# Editing a minibinder against a Hymenobacter CBM-cenC domain-containing protein

Target, a CBM-cenC domain-containing protein from Hymenobacter: MKPLSLFAAVAFVTTLGSCSKDSSANLPEGTVTYNNFENVQGWGGANEPSVTTERAHSGKYSVITKPELDFGYTYVNTLGQMTGGKPKKITVSGWAWVPDKDANAALVVDIKHSPANGSQVFYGLLEMGRNVKKFGDWQEVNKTFDLPDSIASGNLCKVYMWRGSSPRPVYLDDVSIKIEK

Starting minibinder: MEEKRFPSLEDAAKWAYKWAKKAKKKKAKVRAYFEDGDNLYEVVFYFERTDDGRVFIDDLEIKKIQ

A model of the two together, with the target as the first chain:
């Protein structure tokens, strides 16, 4: 199975541009990537299996994992495209809807050596079932990861939703990625 | 190399979750190996069990072996 083929990843860092907001925020450092899944491929298109209208925190759409669908929407970019300096921390956040204590999914931070070399540089998990304060309701979750000194601008960063072994669907919306130097 | 070996980190994690769910301890440490391309990695999962019996990955340590 090719997990990446199940994801229509959109690199919002380059398109939504950190330039959409405050001019004082200035460009490359600390760029926050945000995805509410409303405009990915024109509302998620009929071909994006993880985009769903069953529930949403904002707008109409969110992403789902479930027993038939192990992976959700994937963000992919090199670290150098995400930030202008060497990052020390990455924070991922989003809104999760976890139906009950038996359900789970992870927001994964997966950093590989390069697009051409999949050697592992960093791997970390934010488990939604562990981080929500209440089941059956939208709850904000976040986690900050300390990055190793060995990272480099050419490293490929992937952030994606992964079901793991959950027997029940989990929904994710309003995903944000923040980098600190 | 007679430890558990998997074709991906995700598969190793699924196996480690099943093992950790059977453990009776608040904290568990599970070692596995996974392949990615031509490389072999050792992973150590650190699990925590909450008071209500759920098991979560608390931390990972990944080291390239080959």
């Amino acid at each position: 199975m090719k997990p990446l083929s199940l994801f229509a990843a959109v690199a919002f860092v380059t398109t939504l541009g950190s330039c959409s907001k405050d001019s004082s925020a200035n460009l490359p450092e600390g760029t926050v990537t945000y995805n509410n899944f409303e405009n990915v491929q024109g509302w998620g298109g009929a071909n994006e299996p993880s985009v769903t209208t069953e529930r949403a925190h904002s707008g109409k759409y969110s992403v789902i994992t479930k027993p038939e669908l192990d992976f959700g929407y994937t963000y992919v970019n090199t670290l150098g495209q995400m930030t202008g300096g060497k990052p020390k921390k990455i924070t991922v956040s989003g809104w999760a809807w976890v139906p009950d204590k038996d359900a789970n999914a992870a927001l994964v931070v997966d950093i590989k050596h390069s697009p051409a070399n999949g050697s592992q540089v960093f791997y970390g998990l934010l488990e939604m079932g562990r981080n929500v304060k209440k089941f059956g309701d939208w709850q904000e979750v976040n986690k900050t990861f300390d990055l190793p000194d060995s990272i480099a601008s050419g490293n490929l960063c992937k952030v994606y939703m992964w079901r793991g072994s959950s027997p029940r669907p989990v929904y994710l919306d309003d995903v944000s990625i923040k980098i600190e130097k | 190399m007679e430890e558990k070996r998997f074709p991906s980190l995700e598969d190793a994690a699924k196996w480690a979750y099943k093992w950790a769910k059977k453990a009776k301890k608040k904290k568990a440490k599970v070692r596995a190996y996974f392949e990615d391309g031509d490389n072999l990695y050792e992973v150590v999962f650190y699990f925590e069990r909450t008071d209500d019996g759920r098991v979560f990955i608390d931390d990972l340590e990944i080291k390239k072996i080959q």

All structures and outcomes described here were computational predictions of the binding interface, not measurements.

## Round 1: F56W

With F56W in place, the binder matched the baseline, initially the starting design, in predicted binding. The edit enlarged an aromatic side chain on binder strand 3. Neither version could be placed reliably on the target, and F56 was kept.

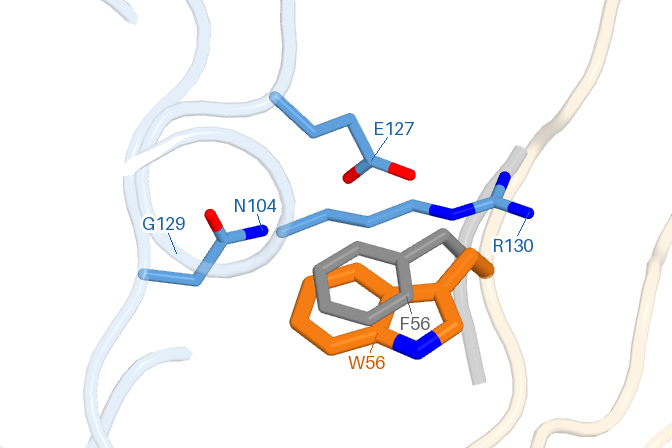
F56W, with the old side chain in gray, the new one in orange, and target N104, E127, G129 and R130 in blue. Only one of the repeated predictions is pictured each time, with dashes for its possible hydrogen bonds; some don't hold up in repeat predictions, and the text doesn't count them.

## Round 2: E48S+D58E

Introduced into the baseline, E48S+D58E produced a predicted loss in binding. The pair removed a negative charge from binder strand 2 and lengthened an acidic side chain on strand 3. No dependable contacts explained the loss, and both edits were discarded.

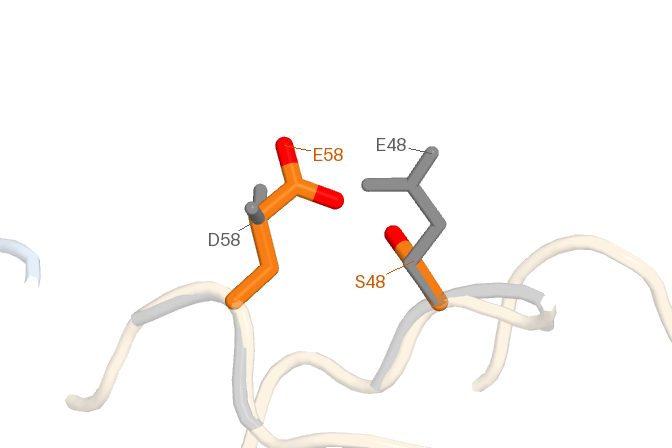
E48S+D58E, with the old binder overlaid on the new pose and no target residue near enough to draw.

## Round 3: F56K

Swapping in F56K left a weaker predicted binder. A flexible, positively charged side chain replaced the hydrophobic ring. The binding geometry stayed uncertain, so a preference for the ring could only be inferred.

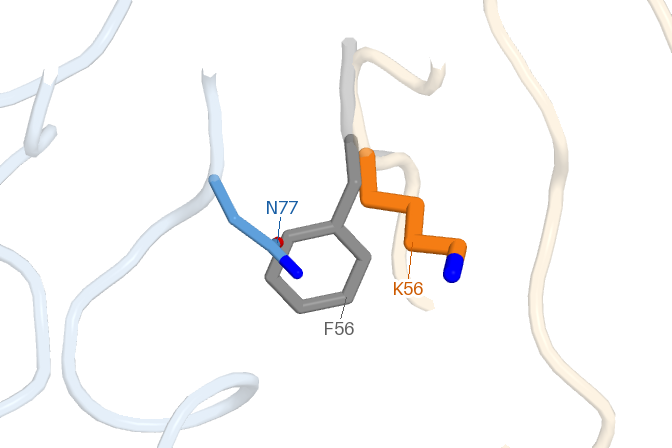
F56K and target N77, with the old binder overlaid on the new pose.

## Round 4: F56Y

The F56Y mutant was expected to bind less avidly than the baseline. Tyrosine added only a hydroxyl, suggesting that polarity at the ring's tip was unwelcome, although no reliable complex showed why.

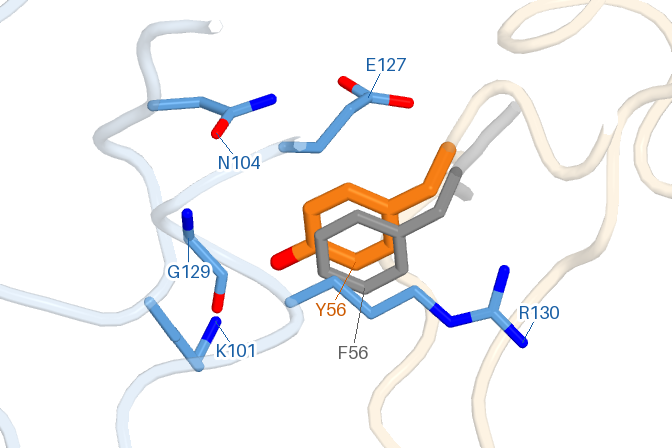
F56Y with target K101, N104, E127, G129 and R130.

## Round 5: I62N

The model suggested that I62N left affinity about where it was. This variant did adopt a credible pose, with its new strand 3 amide hydrogen-bonded to target Q120. That brought no net advantage, and I62 stayed.

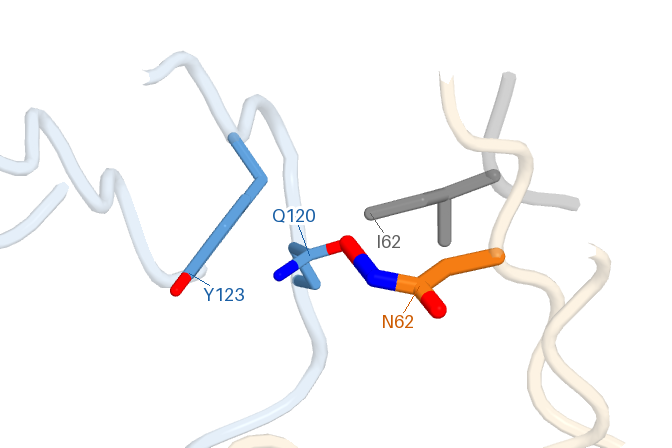
I62N with target Q120 and Y123.

## Round 6: F56H

Predicted affinity after F56H stood below that of the baseline. Histidine kept a ring, but a smaller and more polar one. Contacts remained unresolved, though the result fitted a preference for a large hydrophobic face.

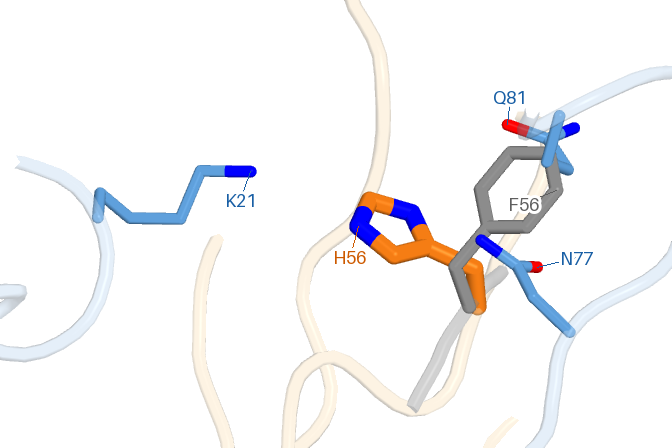
F56H and target K21, N77 and Q81, with the old binder overlaid on the new pose.

## Round 7: E48D

With E48D in place, the binder underperformed the baseline in the predictions. Aspartate preserved the charge on strand 2 but was one methylene shorter. Reach may have mattered, but neither complex was certain enough to confirm it.

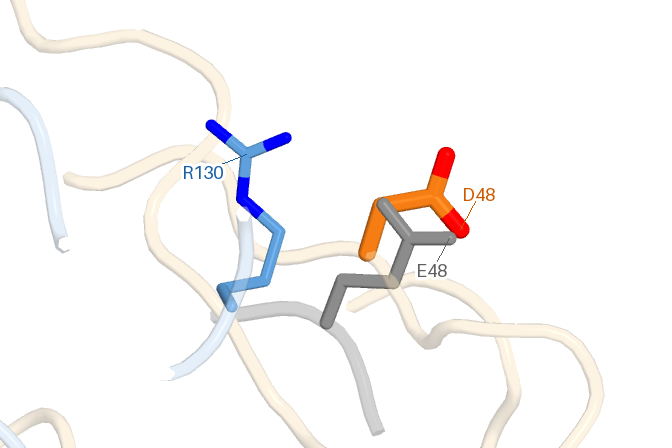
E48D with target R130.

## Round 8: I57V+L60Q

Introducing I57V+L60Q produced a computed loss in binding. Both edits reduced the hydrophobic surface of binder strand 3, one by removing a methyl group and the other by introducing an amide. Their effects could not be separated or traced to contacts, and the starting design remained the baseline.

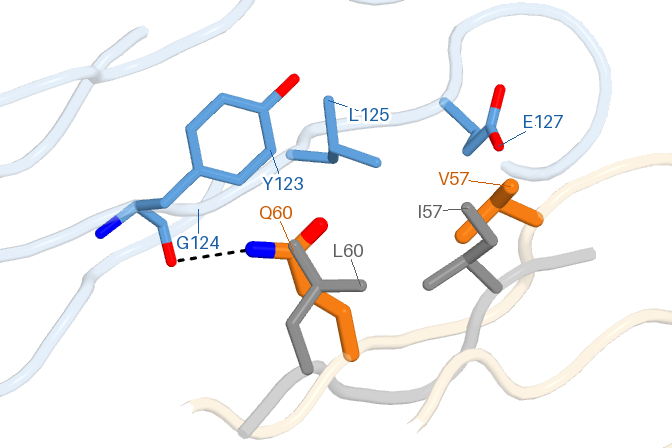
I57V+L60Q with target Y123, G124, L125 and E127.

## Round 9: E10Q

Swapping in E10Q gave a stronger predicted binder. Whereas the starting design had no trustworthy placement, Q10 on binder helix 1 lay against target F71 and W162 and hydrogen-bonded to W162. A neutral amide was probably easier to bury against these aromatic rings than a carboxylate. E10Q entered the baseline.

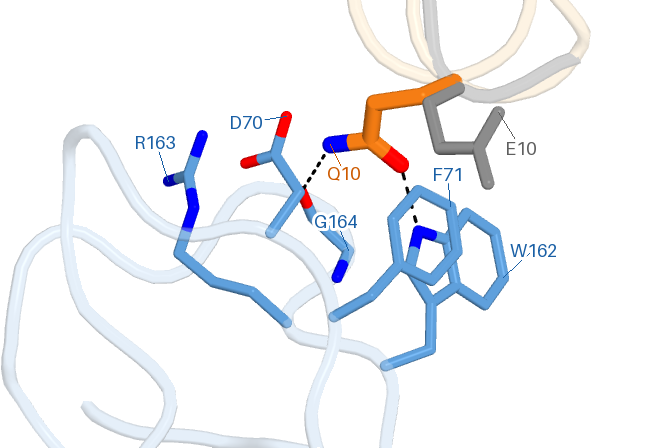
E10Q and target D70, F71, W162, R163 and G164, with the old binder overlaid on the new pose.

## Round 10: F56L

The F56L mutant was expected to bind far less avidly than the new baseline. Binder F56 had rested against target N104, E127, G129 and R130, whereas leucine left the complex poorly defined. Hydrophobicity alone therefore seemed insufficient. With tryptophan tolerated and lysine, tyrosine and histidine disfavored earlier, the site appeared to prefer a broad, largely nonpolar aromatic ring.

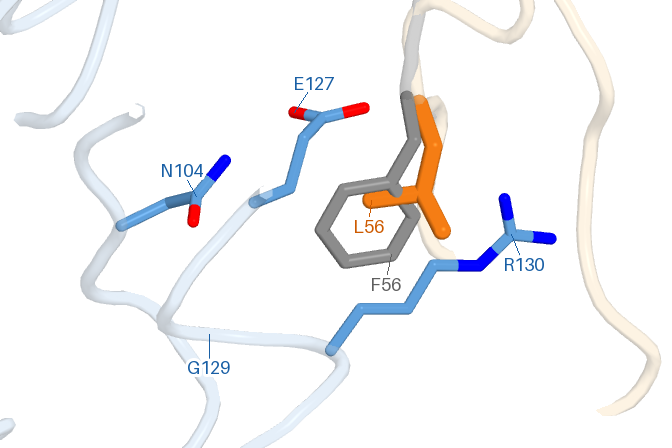
F56L overlaid on the earlier design's pose, with target N104, E127, G129 and R130.

## Round 11: I62M

Modelling indicated that I62M left affinity essentially unchanged. Methionine contacted target Q120 and Y123, as isoleucine had. Together with the asparagine result, this suggested a tolerant position, and I62 was retained.

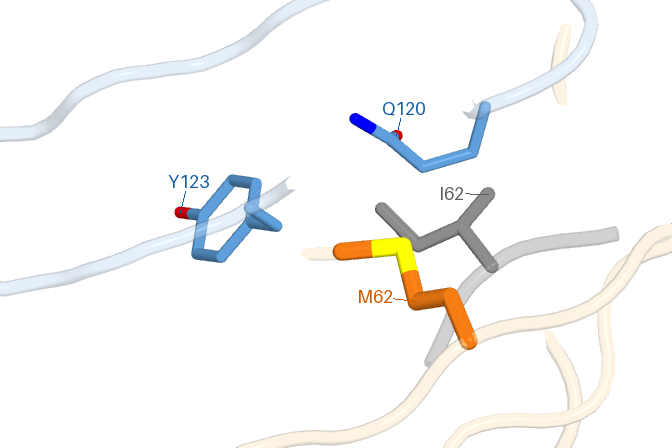
I62M with target Q120 and Y123.

## Round 12: L9V+R54L

Computed affinity after L9V+R54L stood far below that of the baseline. On binder helix 1, L9 had only grazed target Y123. On strand 3, R54 had leaned against target K101 and hydrogen-bonded to the backbone of K101 and G129. The variant could not be positioned reliably. Leucine's inability to form those bonds was a plausible cause, but the shorter valine may also have contributed.

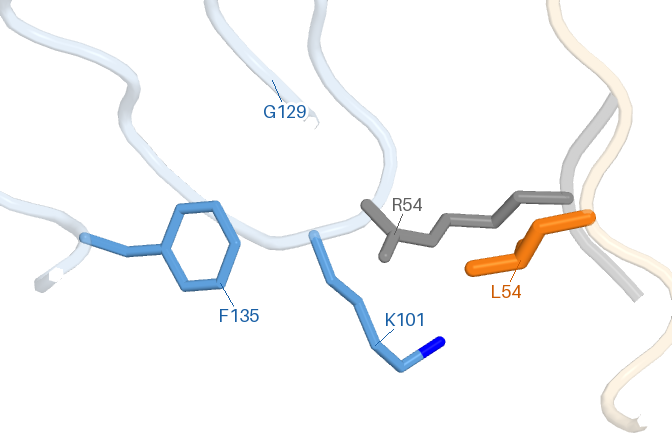
R54L overlaid on the earlier design's pose, with target K101, G129 and F135.

## Round 13: Y17W+I57V

With Y17W+I57V in place, the binder fell short of the baseline in predicted binding. Y17 on binder helix 1 had lightly brushed target E127 and S165, while binder I57 had packed against target L125 and made a backbone hydrogen bond to E127. No dependable pose survived. I57V had now appeared in two losing pairs, consistent with poorer packing against L125, but it was never tested alone.

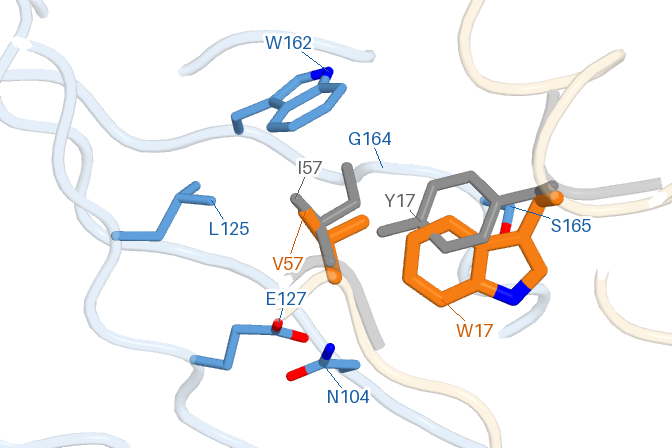
Y17W+I57V with target N104, L125, E127, W162, G164 and S165.

## Round 14: L9I

Introduced into the baseline, L9I produced a predicted gain in binding. Isoleucine packed against target Y123, which leucine had scarcely reached, so the different branching probably fitted the ring better. Elsewhere, binder Q10 gained a hydrogen bond to target Y123, and binder K14 met target W162 and G164. Binder Y41 lost its hydrogen bond to the target G118 backbone. L9I was carried forward with E10Q.

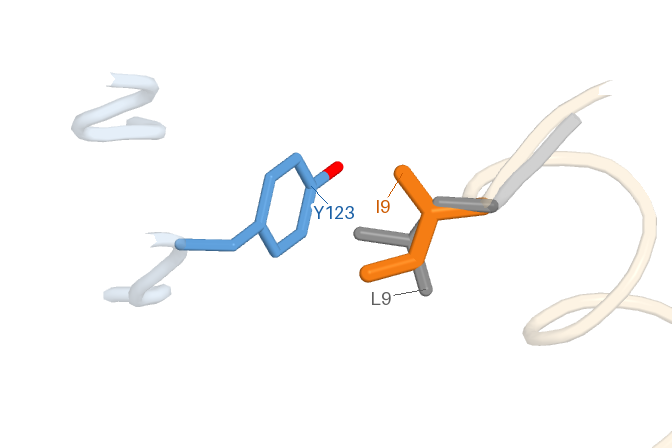
L9I and target Y123, with the old binder overlaid on the new pose.

## Round 15: F34Y+D36A

Swapping in F34Y+D36A gave a much stronger predicted binder. On binder strand 1, Y34 preserved phenylalanine's packing against target Q120 and added a hydrogen bond to it. Binder D36 had formed a salt bridge with target K112, whereas A36 only skimmed K112, G118, S119 and Q120. The bond from binder Q10 to target Y123 also disappeared. The added hydroxyl, reduced crowding beside the target loop, or both may have outweighed these losses. Neither edit was isolated, and both were kept.

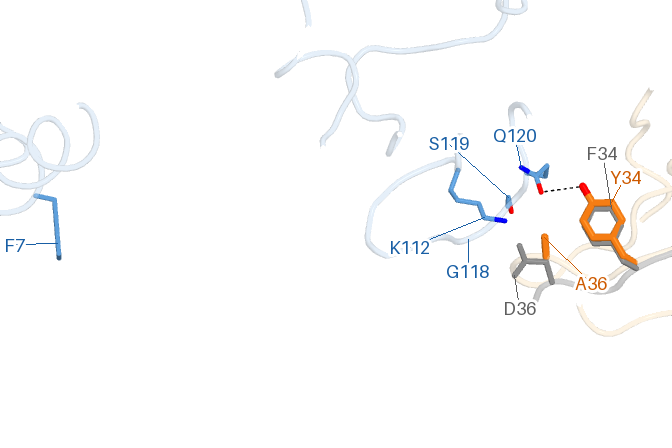
F34Y+D36A with target F7, K112, G118, S119 and Q120.

## The final design and what the predictions favored

The best design carried L9I+E10Q+F34Y+D36A. It had a confidently modelled interface and was predicted to bind far better than the starting design.

Final sequence: MEEKRFPSIQDAAKWAYKWAKKAKKKKAKVRAYYEAGDNLYEVVFYFERTDDGRVFIDDLEIKKIQ

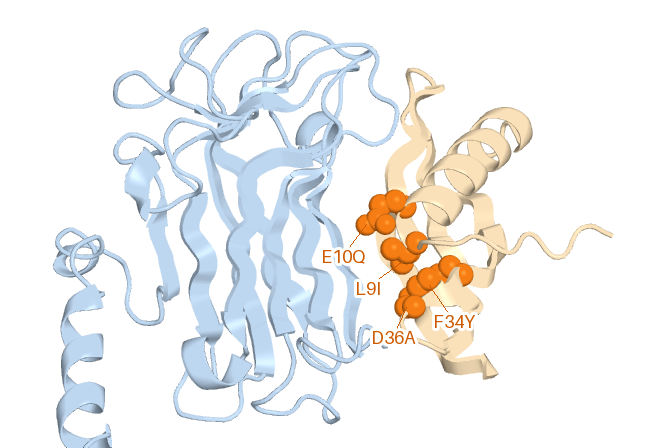
The final complex, with the target in pale blue, the binder in pale orange, and side chains differing from the start as orange spheres.

On binder helix 1, the predictions favored uncharged side chains against the target's aromatic residues. Isoleucine suited position 9, against target Y123. Glutamine suited position 10, where it ultimately packed against target F71 and W162 and hydrogen-bonded to Y160. Binder A13 and K14 also covered W162, although K14 lay near the like-charged target R163, and binder Y17 hydrogen-bonded to target E127.

Around target G118 to Q120, the favored combination was tyrosine at binder position 34 with a small, neutral residue at 36. Binder G37, N39 and Y41 supplied further hydrogen bonds to this segment.

Along binder strand 3, the predictions favored retaining R54 to bond with the target G129 backbone, and a nonpolar aromatic ring at 56 against target E127, G129 and R130. Hydrophobic I57 and L60 covered target L125 and Y123, respectively, while binder E48 and D58 formed salt bridges with target R130. Support for binder positions 17, 54, 57, 58 and 60 came only from contacts and paired edits. Position 62 tolerated both substitutions tried.

The changes to avoid, by these predictions, were a negative charge at binder position 10, an aliphatic, charged or more polar replacement such as tyrosine or histidine at 56, and a shorter acid at 48. Less certainly, the predictions also disfavored removing R54 or trimming the hydrophobic surface at 57 and 60.